Side-chain replacements in a nanobody directed at a Pcc1-like subunit

The target was the KEOPS complex Pcc1-like subunit from Halobacteriales.

Target sequence: MSPDGHGDADADAGVAAPADRFPHETVLDLSCDDPEAAALVATSLRQDVSRIDGGRSTAAVAREGTTVQVTIRAADLTALRAGLNTWTSLVDVADRTRRAALD

Starting nanobody, numbered sequentially along the chain: QVQLVESGGGLVQAGGSLRLSCAASGFTDSIKNMGWYRQAPGKEREFVAAIFSGSNIKYYADSVKGRFTISRDNAKNTVYLQMNSLKPEDTAVYYCAVRLGSSIFNSDDADYWGQGTQVTVSS

Co-folded model of the target and the binder:
């Protein structure tokens, strides 16, 4: 049984696939000293994805060798800017925290 | 008395490489975001690459991904742009840029600009 709007107009943008909802994309690259450092950072960032996904932007974390990539997708340019600021800060913190823990 | 001094531009054949440098001086300790923009004749200035804070976080325009690499020597406050697999479309004046704060770069959003260095890629 649906509410009175059972002939809905497909206005539910929040359930669309990320690429359809978030057509704007950019990638942040972090270069680490070695593959173990990159793996630690990537693991930390993947946990952050779970906590902040589902707004007007989303992020995916990948690692290749010593490089960690965060791909940010957003609904519009304003959301992309906000996502870049957020993820730049999170990457910076994860990298600094890893460095402090090793020494 | 902030200064941004670019170097490393020049003439190169398509497929070749150049390395740009930008030395920053006169900044206090509040600025950590440095990058590159470029402007071809008759076009708007466009973002190329940036490196954020002291953690080597990097961001690239789609048109240069995989070909250009930005890096930074924090001890010298110098940013570098390694440009490989150059194409005639890369011909432009390249500007070093500094952005205060954590906002993303766009073509007109830098707080300080260098004087620019010419890169010419011949076919």
């Amino acid at each position: 049984m649906s509410p009175d709007g059972h002939g809905d107009a497909d206005a539910d943008a929040g359930v669309a696939a990320p690429a359809d909802r978030f057509p704007h994309e950019t990638v942040l690259d972090l270069s680490c000293d070695d593959p173990e450092a990159a793996a630690l950072v990537a693991t930390s960032l993947r946990q952050d994805v779970s906590r902040i996904d589902g707004g007007r932007s989303t992020a995916a974390v990948a690692r290749e060798g010593t490089t960690v990539q965060v791909t940010i997708r957003a609904a519009d340019l304003t959301a992309l800017r906000a996502g870049l600021n957020t993820w730049t800060s999170l990457v910076d913190v994860a990298d600094r925290t890893r460095r402090a823990a090793l020494d | 008395q902030v200064q941004l001094v670019e170097s490393g531009g020049g003439l190169v054949q398509a497929g070749g490489s150049l390395r740009l440098s930008c030395a920053a001086s006169g900044f206090t300790d509040s600025i950590k975001n440095m990058g590159w923009y470029r402007q071809a004749p008759g076009k708007e200035r466009e973002f190329v690459a940036a490196i954020f804070s002291g953690s080597n976080i990097k961001y690239y325009a789609d048109s240069v991904k995989g070909r250009f690499t930005i890096s930074r020597d924090n001890a010298k406050n110098t940013v570098y742009l390694q440009m490989n697999s150059l194409k005639p479309e890369d011909t432009a004046v390249y500007y070093c840029a500094v952005r205060l704060g954590s906002s993303i770069f766009n073509s007109d959003d830098a707080d300080y600009w260098g004087q620019g260095t010419q890169v010419t890629v011949s076919s």

All structures and outcomes were computed rather than measured, so every effect on binding is a prediction.

According to the model, S53W in the nanobody's CDR2 likely weakened binding relative to the starting sequence. Neither sequence could be placed reliably on the target, so no contact explained the cost of the bulkier side chain.

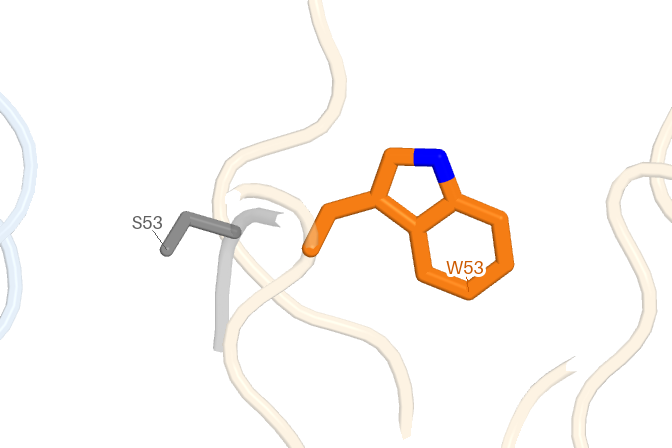
S53W, with the old binder laid onto the new pose, the old side chain gray and the new one orange; target residues, blue in the close-ups, were too distant to draw. Here and below, any dashes link polar atoms that lie close in one sampled model; the text counts only contacts that most of the models share.

Incorporating S55N/I104L, in CDR2 and CDR3 respectively, was predicted to reduce affinity. The binding mode remained uncertain, and the two conservative replacements could not be assessed separately.

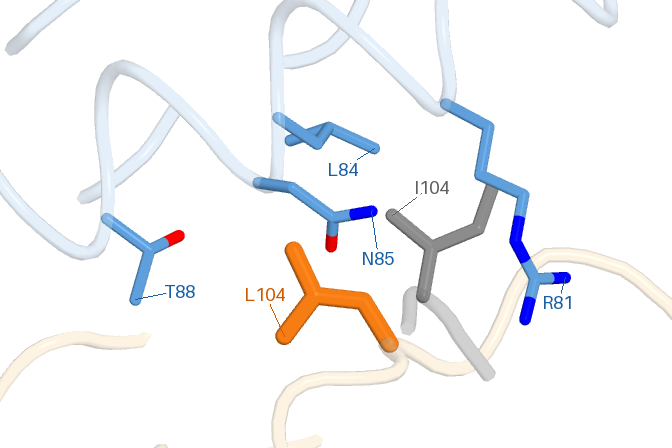
I104L with target R81, L84, N85 and T88.

Swapped into the parent sequence, N56R in CDR2 left predicted binding about the same. Where the parent had no dependable pose, R56 hydrogen-bonded to the backbone of target S31 and formed a salt bridge with target D33. It also lay near target R98 and R99, whose like charge may have offset these gains. The replacement was not kept.

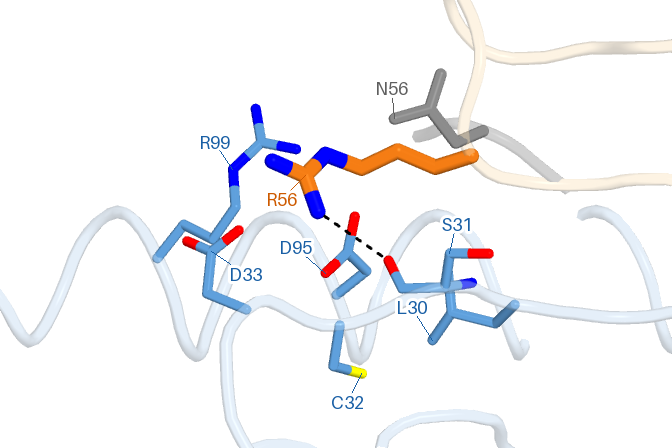
N56R with target L30, S31, C32, D33, D95 and R99.

The model indicated that F52D/N56D/Y59V likely diminished binding. This design removed two aromatic rings from CDR2 and added two negative charges, but without a credible pose for it or its parent, the cause was unresolved.

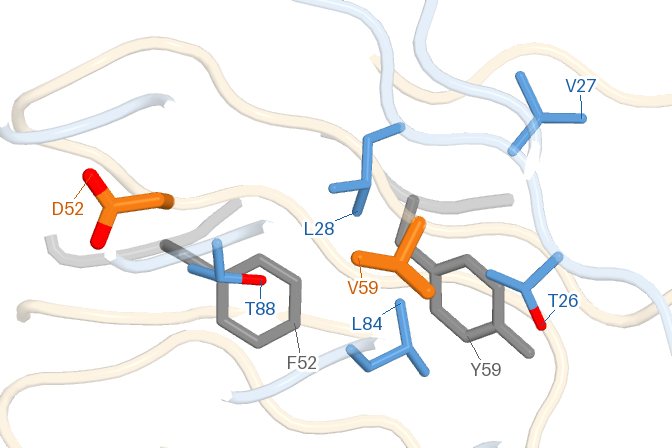
Y59V and F52D with target T26, V27, L28, L84 and T88.

Introducing G54S/I104Y/N106L was expected to raise affinity, and this design became the parent sequence. A defined interface emerged. In CDR3, Y104 packed against target R81, L84 and N85, and L106 against R81, while S54 in CDR2 only grazed target D92 and R99. The nonpolar stem of an arginine can support a ring or a leucine, which may have helped seat CDR3, although no replacement was isolated.

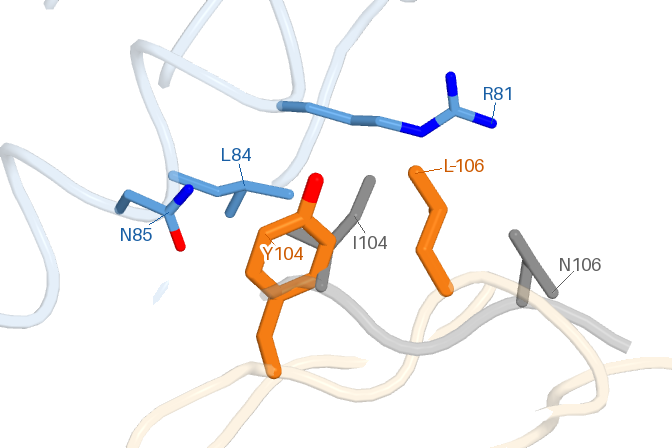
I104Y and N106L with target R81, L84 and N85.

Placed in this new parent, F52N/S55H/Y104F impaired predicted binding. Nanobody F52 had rested on target T88, S55 had hydrogen-bonded to target D92 and D95, and Y104 had covered target R81, L84 and N85. The variant had no reliable pose. Losing either the ring at 52 or the small hydroxyl donor at 55 was a plausible cause, though the change at 104 could also have contributed.

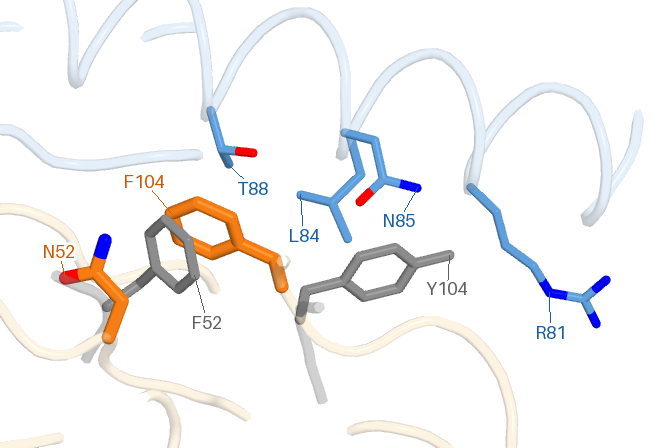
Y104F and F52N with target R81, L84, N85 and T88.

By the model's estimate, S53F/L106E likely weakened binding greatly. The parent's S53 had hydrogen-bonded to target D92, which a phenylalanine side chain cannot do, and its L106 had lain against target R81. Glutamate might in principle have paired with that arginine, but no stable placement was found.

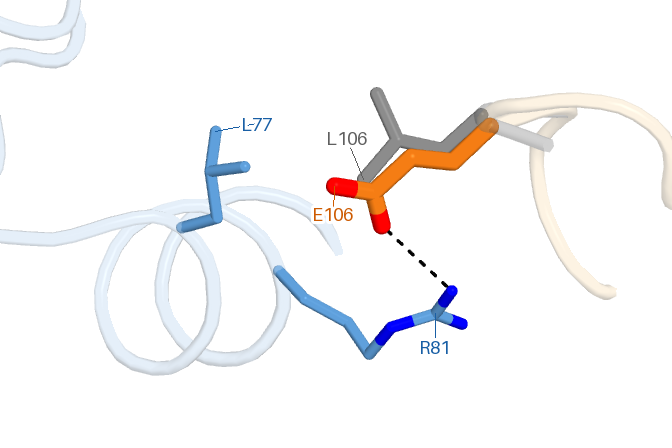
L106E with target L77 and R81.

Incorporating F52L/S53M/I57K was predicted to reduce affinity sharply. The pose became uncertain, and with it the contacts of nanobody F52 with target T88 and of S53 with target D92. Nanobody I57 had nestled among target L28, T88, V91 and D92. A lysine was probably ill suited to this largely nonpolar site, although its effect was not separated from the others.

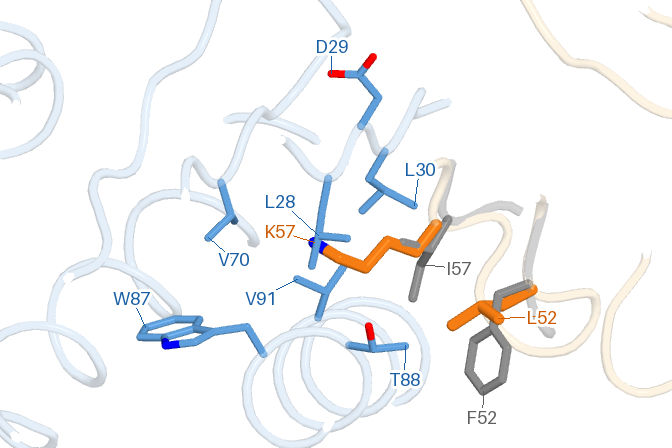
I57K and F52L with target L28, D29, L30, V70, W87, T88 and V91, the variant laid onto the parent's pose.

Swapped into the parent sequence, K32N/R99G/Y104I made little difference to modeled binding. Nanobody positions 32 (CDR1) and 99 (CDR3) made no consistent target contact before or after. I104 kept the tyrosine's packing against target L84 and N85 and formed a backbone hydrogen bond to target R81, suggesting that a ring was not essential there. Elsewhere, S55 lost its hydrogen bonds to target D92 and D95, and framework K65 lost its salt bridge with target E25. The parent was retained.

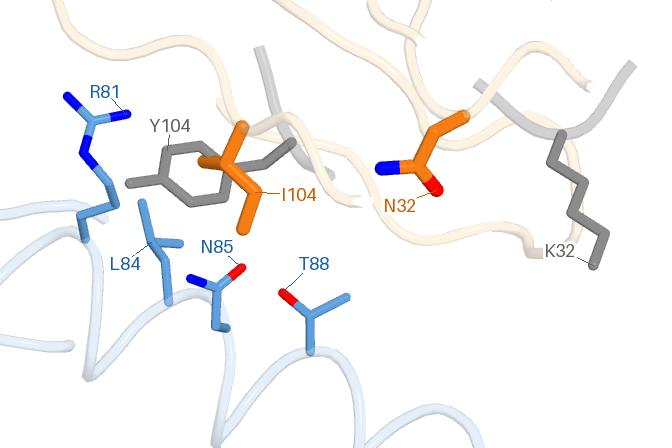
Y104I and K32N with target R81, L84, N85 and T88.

The model suggested that S103V in CDR3 likely enhanced binding, and the replacement was carried forward. The serine had made no lasting contact, whereas V103 packed against target T88 and formed a backbone hydrogen bond to target N85. Its branched, nonpolar side chain probably drew the loop onto the helix by fitting against the threonine. Nanobody F52 also gained contact with target D92, while Y104 lost its packing on target L84.

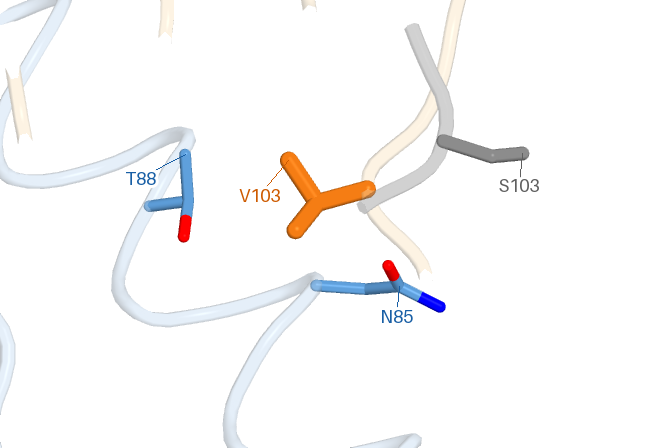
S103V with target N85 and T88.

Introducing F52G/S54G/L106P was expected to lower affinity substantially. In the updated parent, F52 packed against target T88 and D92, S54 hydrogen-bonded to D92, and L106 touched target L77. The glycines removed both CDR2 side chains, and proline may have constrained CDR3 unfavorably. The design could not be positioned with confidence.

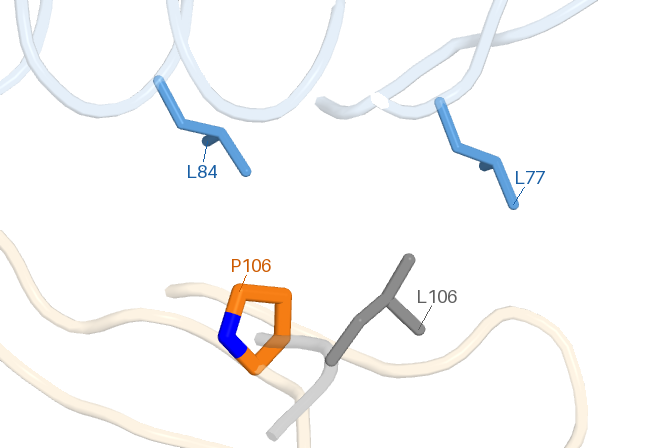
L106P with target L77 and L84, the variant laid onto the parent's pose.

Placed in the parent sequence, Y59F in CDR2 impaired predicted binding. Y59 had packed against target T26 and L28 on a strand and L84 on a helix. F59 kept both leucine contacts but lost T26, and a new contact between nanobody L106 and target L80 did not compensate. Because only a hydroxyl was removed, the tyrosine's polar tip appeared to matter, perhaps by extending its reach to the threonine.

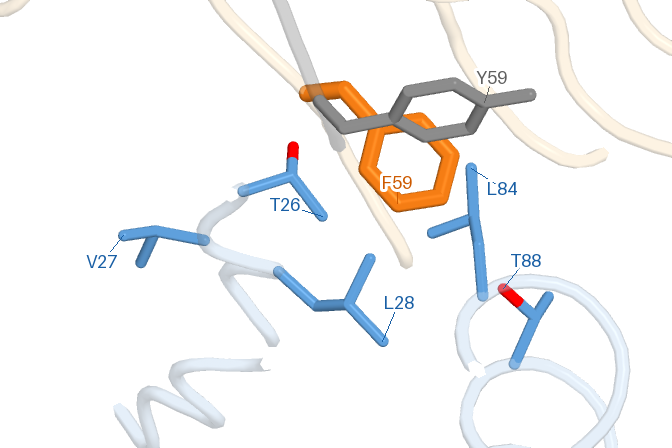
Y59F with target T26, V27, L28, L84 and T88.

According to the model, S55M/Y59E likely diminished binding severely, and no dependable pose remained. Methionine could not reproduce the hydrogen bonds from nanobody S55 to target D92 and D95. Glutamate put a charge where Y59 had covered target T26, L28 and L84. Either mismatch could have accounted for the loss.

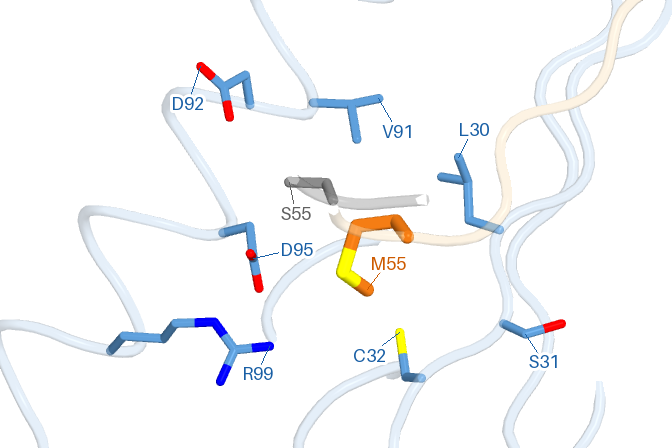
S55M with target L30, S31, C32, V91, D92, D95 and R99.

Incorporating F52G/L106M was predicted to cause a large drop in affinity, with the binding mode undefined. Methionine retained the nonpolar character with which nanobody L106 had met target L77, whereas glycine left no side chain to cover target T88 and D92. The vacancy at 52 was therefore the likelier cause, although it was not tested alone.

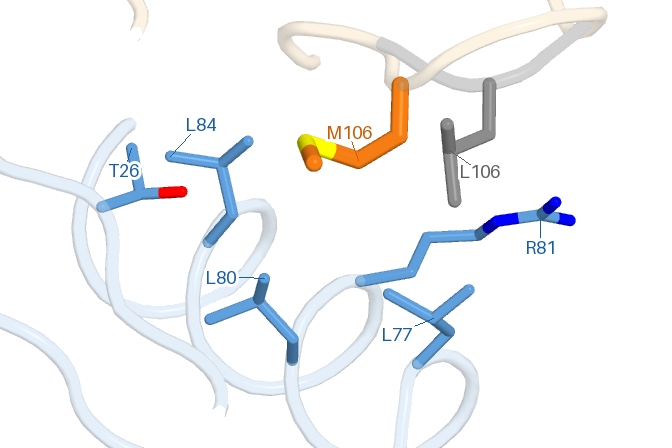
L106M with target T26, L77, L80, R81 and L84.

Swapped into the parent sequence, S55Y weakened modeled binding. The serine had sat against target D95 while hydrogen-bonding to both D92 and D95, and the tyrosine variant had no trustworthy pose. Tyrosine also carries a hydroxyl, but much farther from the backbone. The site therefore seemed to need a short donor, consistent with the poorer designs containing asparagine, histidine or methionine there.

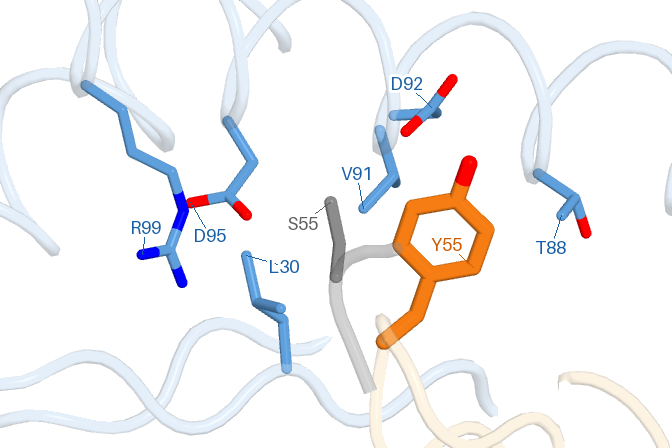
S55Y with target L30, T88, V91, D92, D95 and R99.

The model indicated that S54A/Y104K likely reduced binding markedly. Alanine removed the hydroxyl through which nanobody S54 had bonded to target D92. Y104 had only brushed target R81 and N85 in this parent, but a lysine there may have been repelled by the arginine. With no reliable pose, these explanations could not be distinguished.

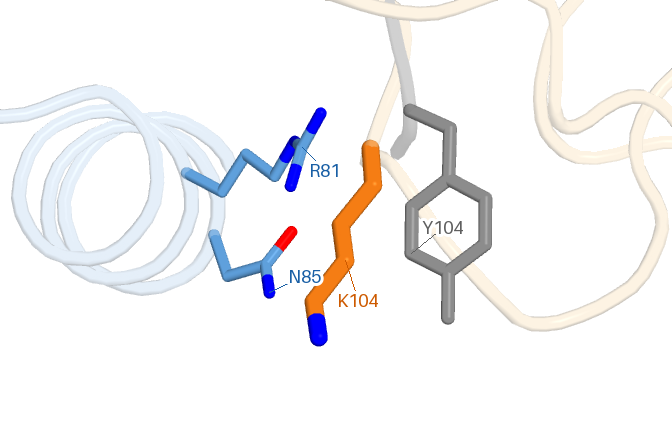
Y104K with target R81 and N85.

Introducing F52I/F105I was expected to raise affinity greatly, and both replacements were kept. I52 retained the contact with target T88 but not that with target D92, against which nanobody S53 now packed. In CDR3, I105 met the same target residues as the phenylalanine had: L80, R81 and L84. These modest changes did not explain the size of the gain. Compact, branched side chains may have fitted the helical surface more closely, but neither was tested alone.

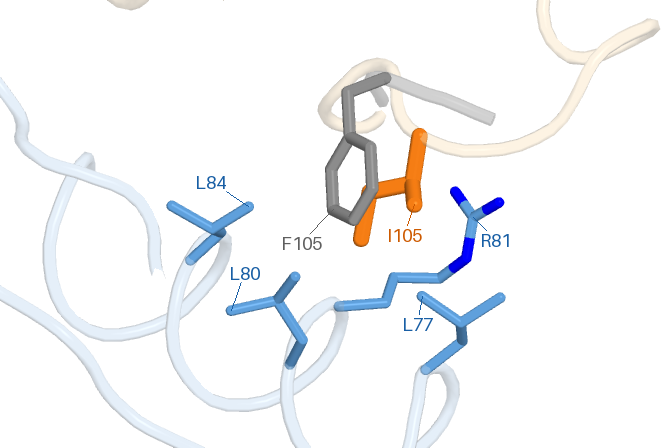
F105I with target L77, L80, R81 and L84.

This last design was the best overall. It carried F52I/G54S/S103V/I104Y/F105I/N106L, had a confidently modeled interface and was predicted to bind far better than the starting nanobody.

Final sequence: QVQLVESGGGLVQAGGSLRLSCAASGFTDSIKNMGWYRQAPGKEREFVAAIISSSNIKYYADSVKGRFTISRDNAKNTVYLQMNSLKPEDTAVYYCAVRLGSVYILSDDADYWGQGTQVTVSS

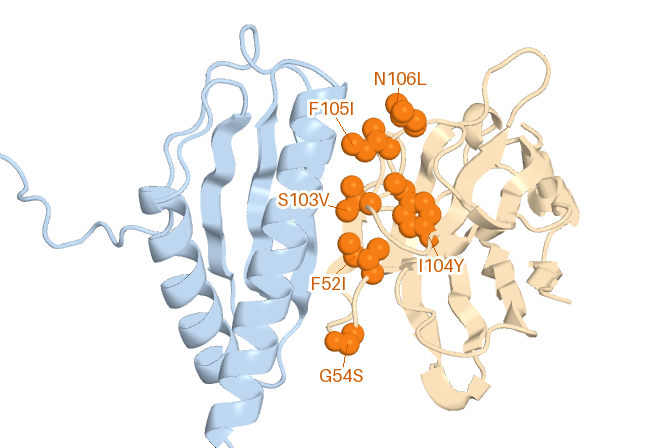
The final complex, with the target pale blue, the nanobody pale orange and side chains that differ from the start as orange spheres.

Overall, the predictions favored a binder that covered the target's helical surface from L80 to D95 and the neighboring strand. Aliphatic side chains suited much of this surface: nanobody I52 on target T88, I57 on L28, T88 and V91, V103 on L84, N85 and T88, I105 on L80, R81 and L84, and L106 on R81. Target D92 and D95 favored small hydroxyl donors, supplied by nanobody S53 and S55. Along the strand, tyrosine was preferred at nanobody position 59, against target T26 and L28, and the K58 backbone paired with that of target D29. Salt bridges joined nanobody K65 to target E25 and nanobody D109 to target R81, although nanobody D62 and R99, respectively, placed like charges near those same residues.

The predictions disfavored larger side chains at nanobody positions 53 and 55 and removal of the Y59 hydroxyl. On weaker evidence from combined replacements, they also argued against glycine or polar residues at 52, loss of the serine at 54, and charges at 57, 59, 104 or 106.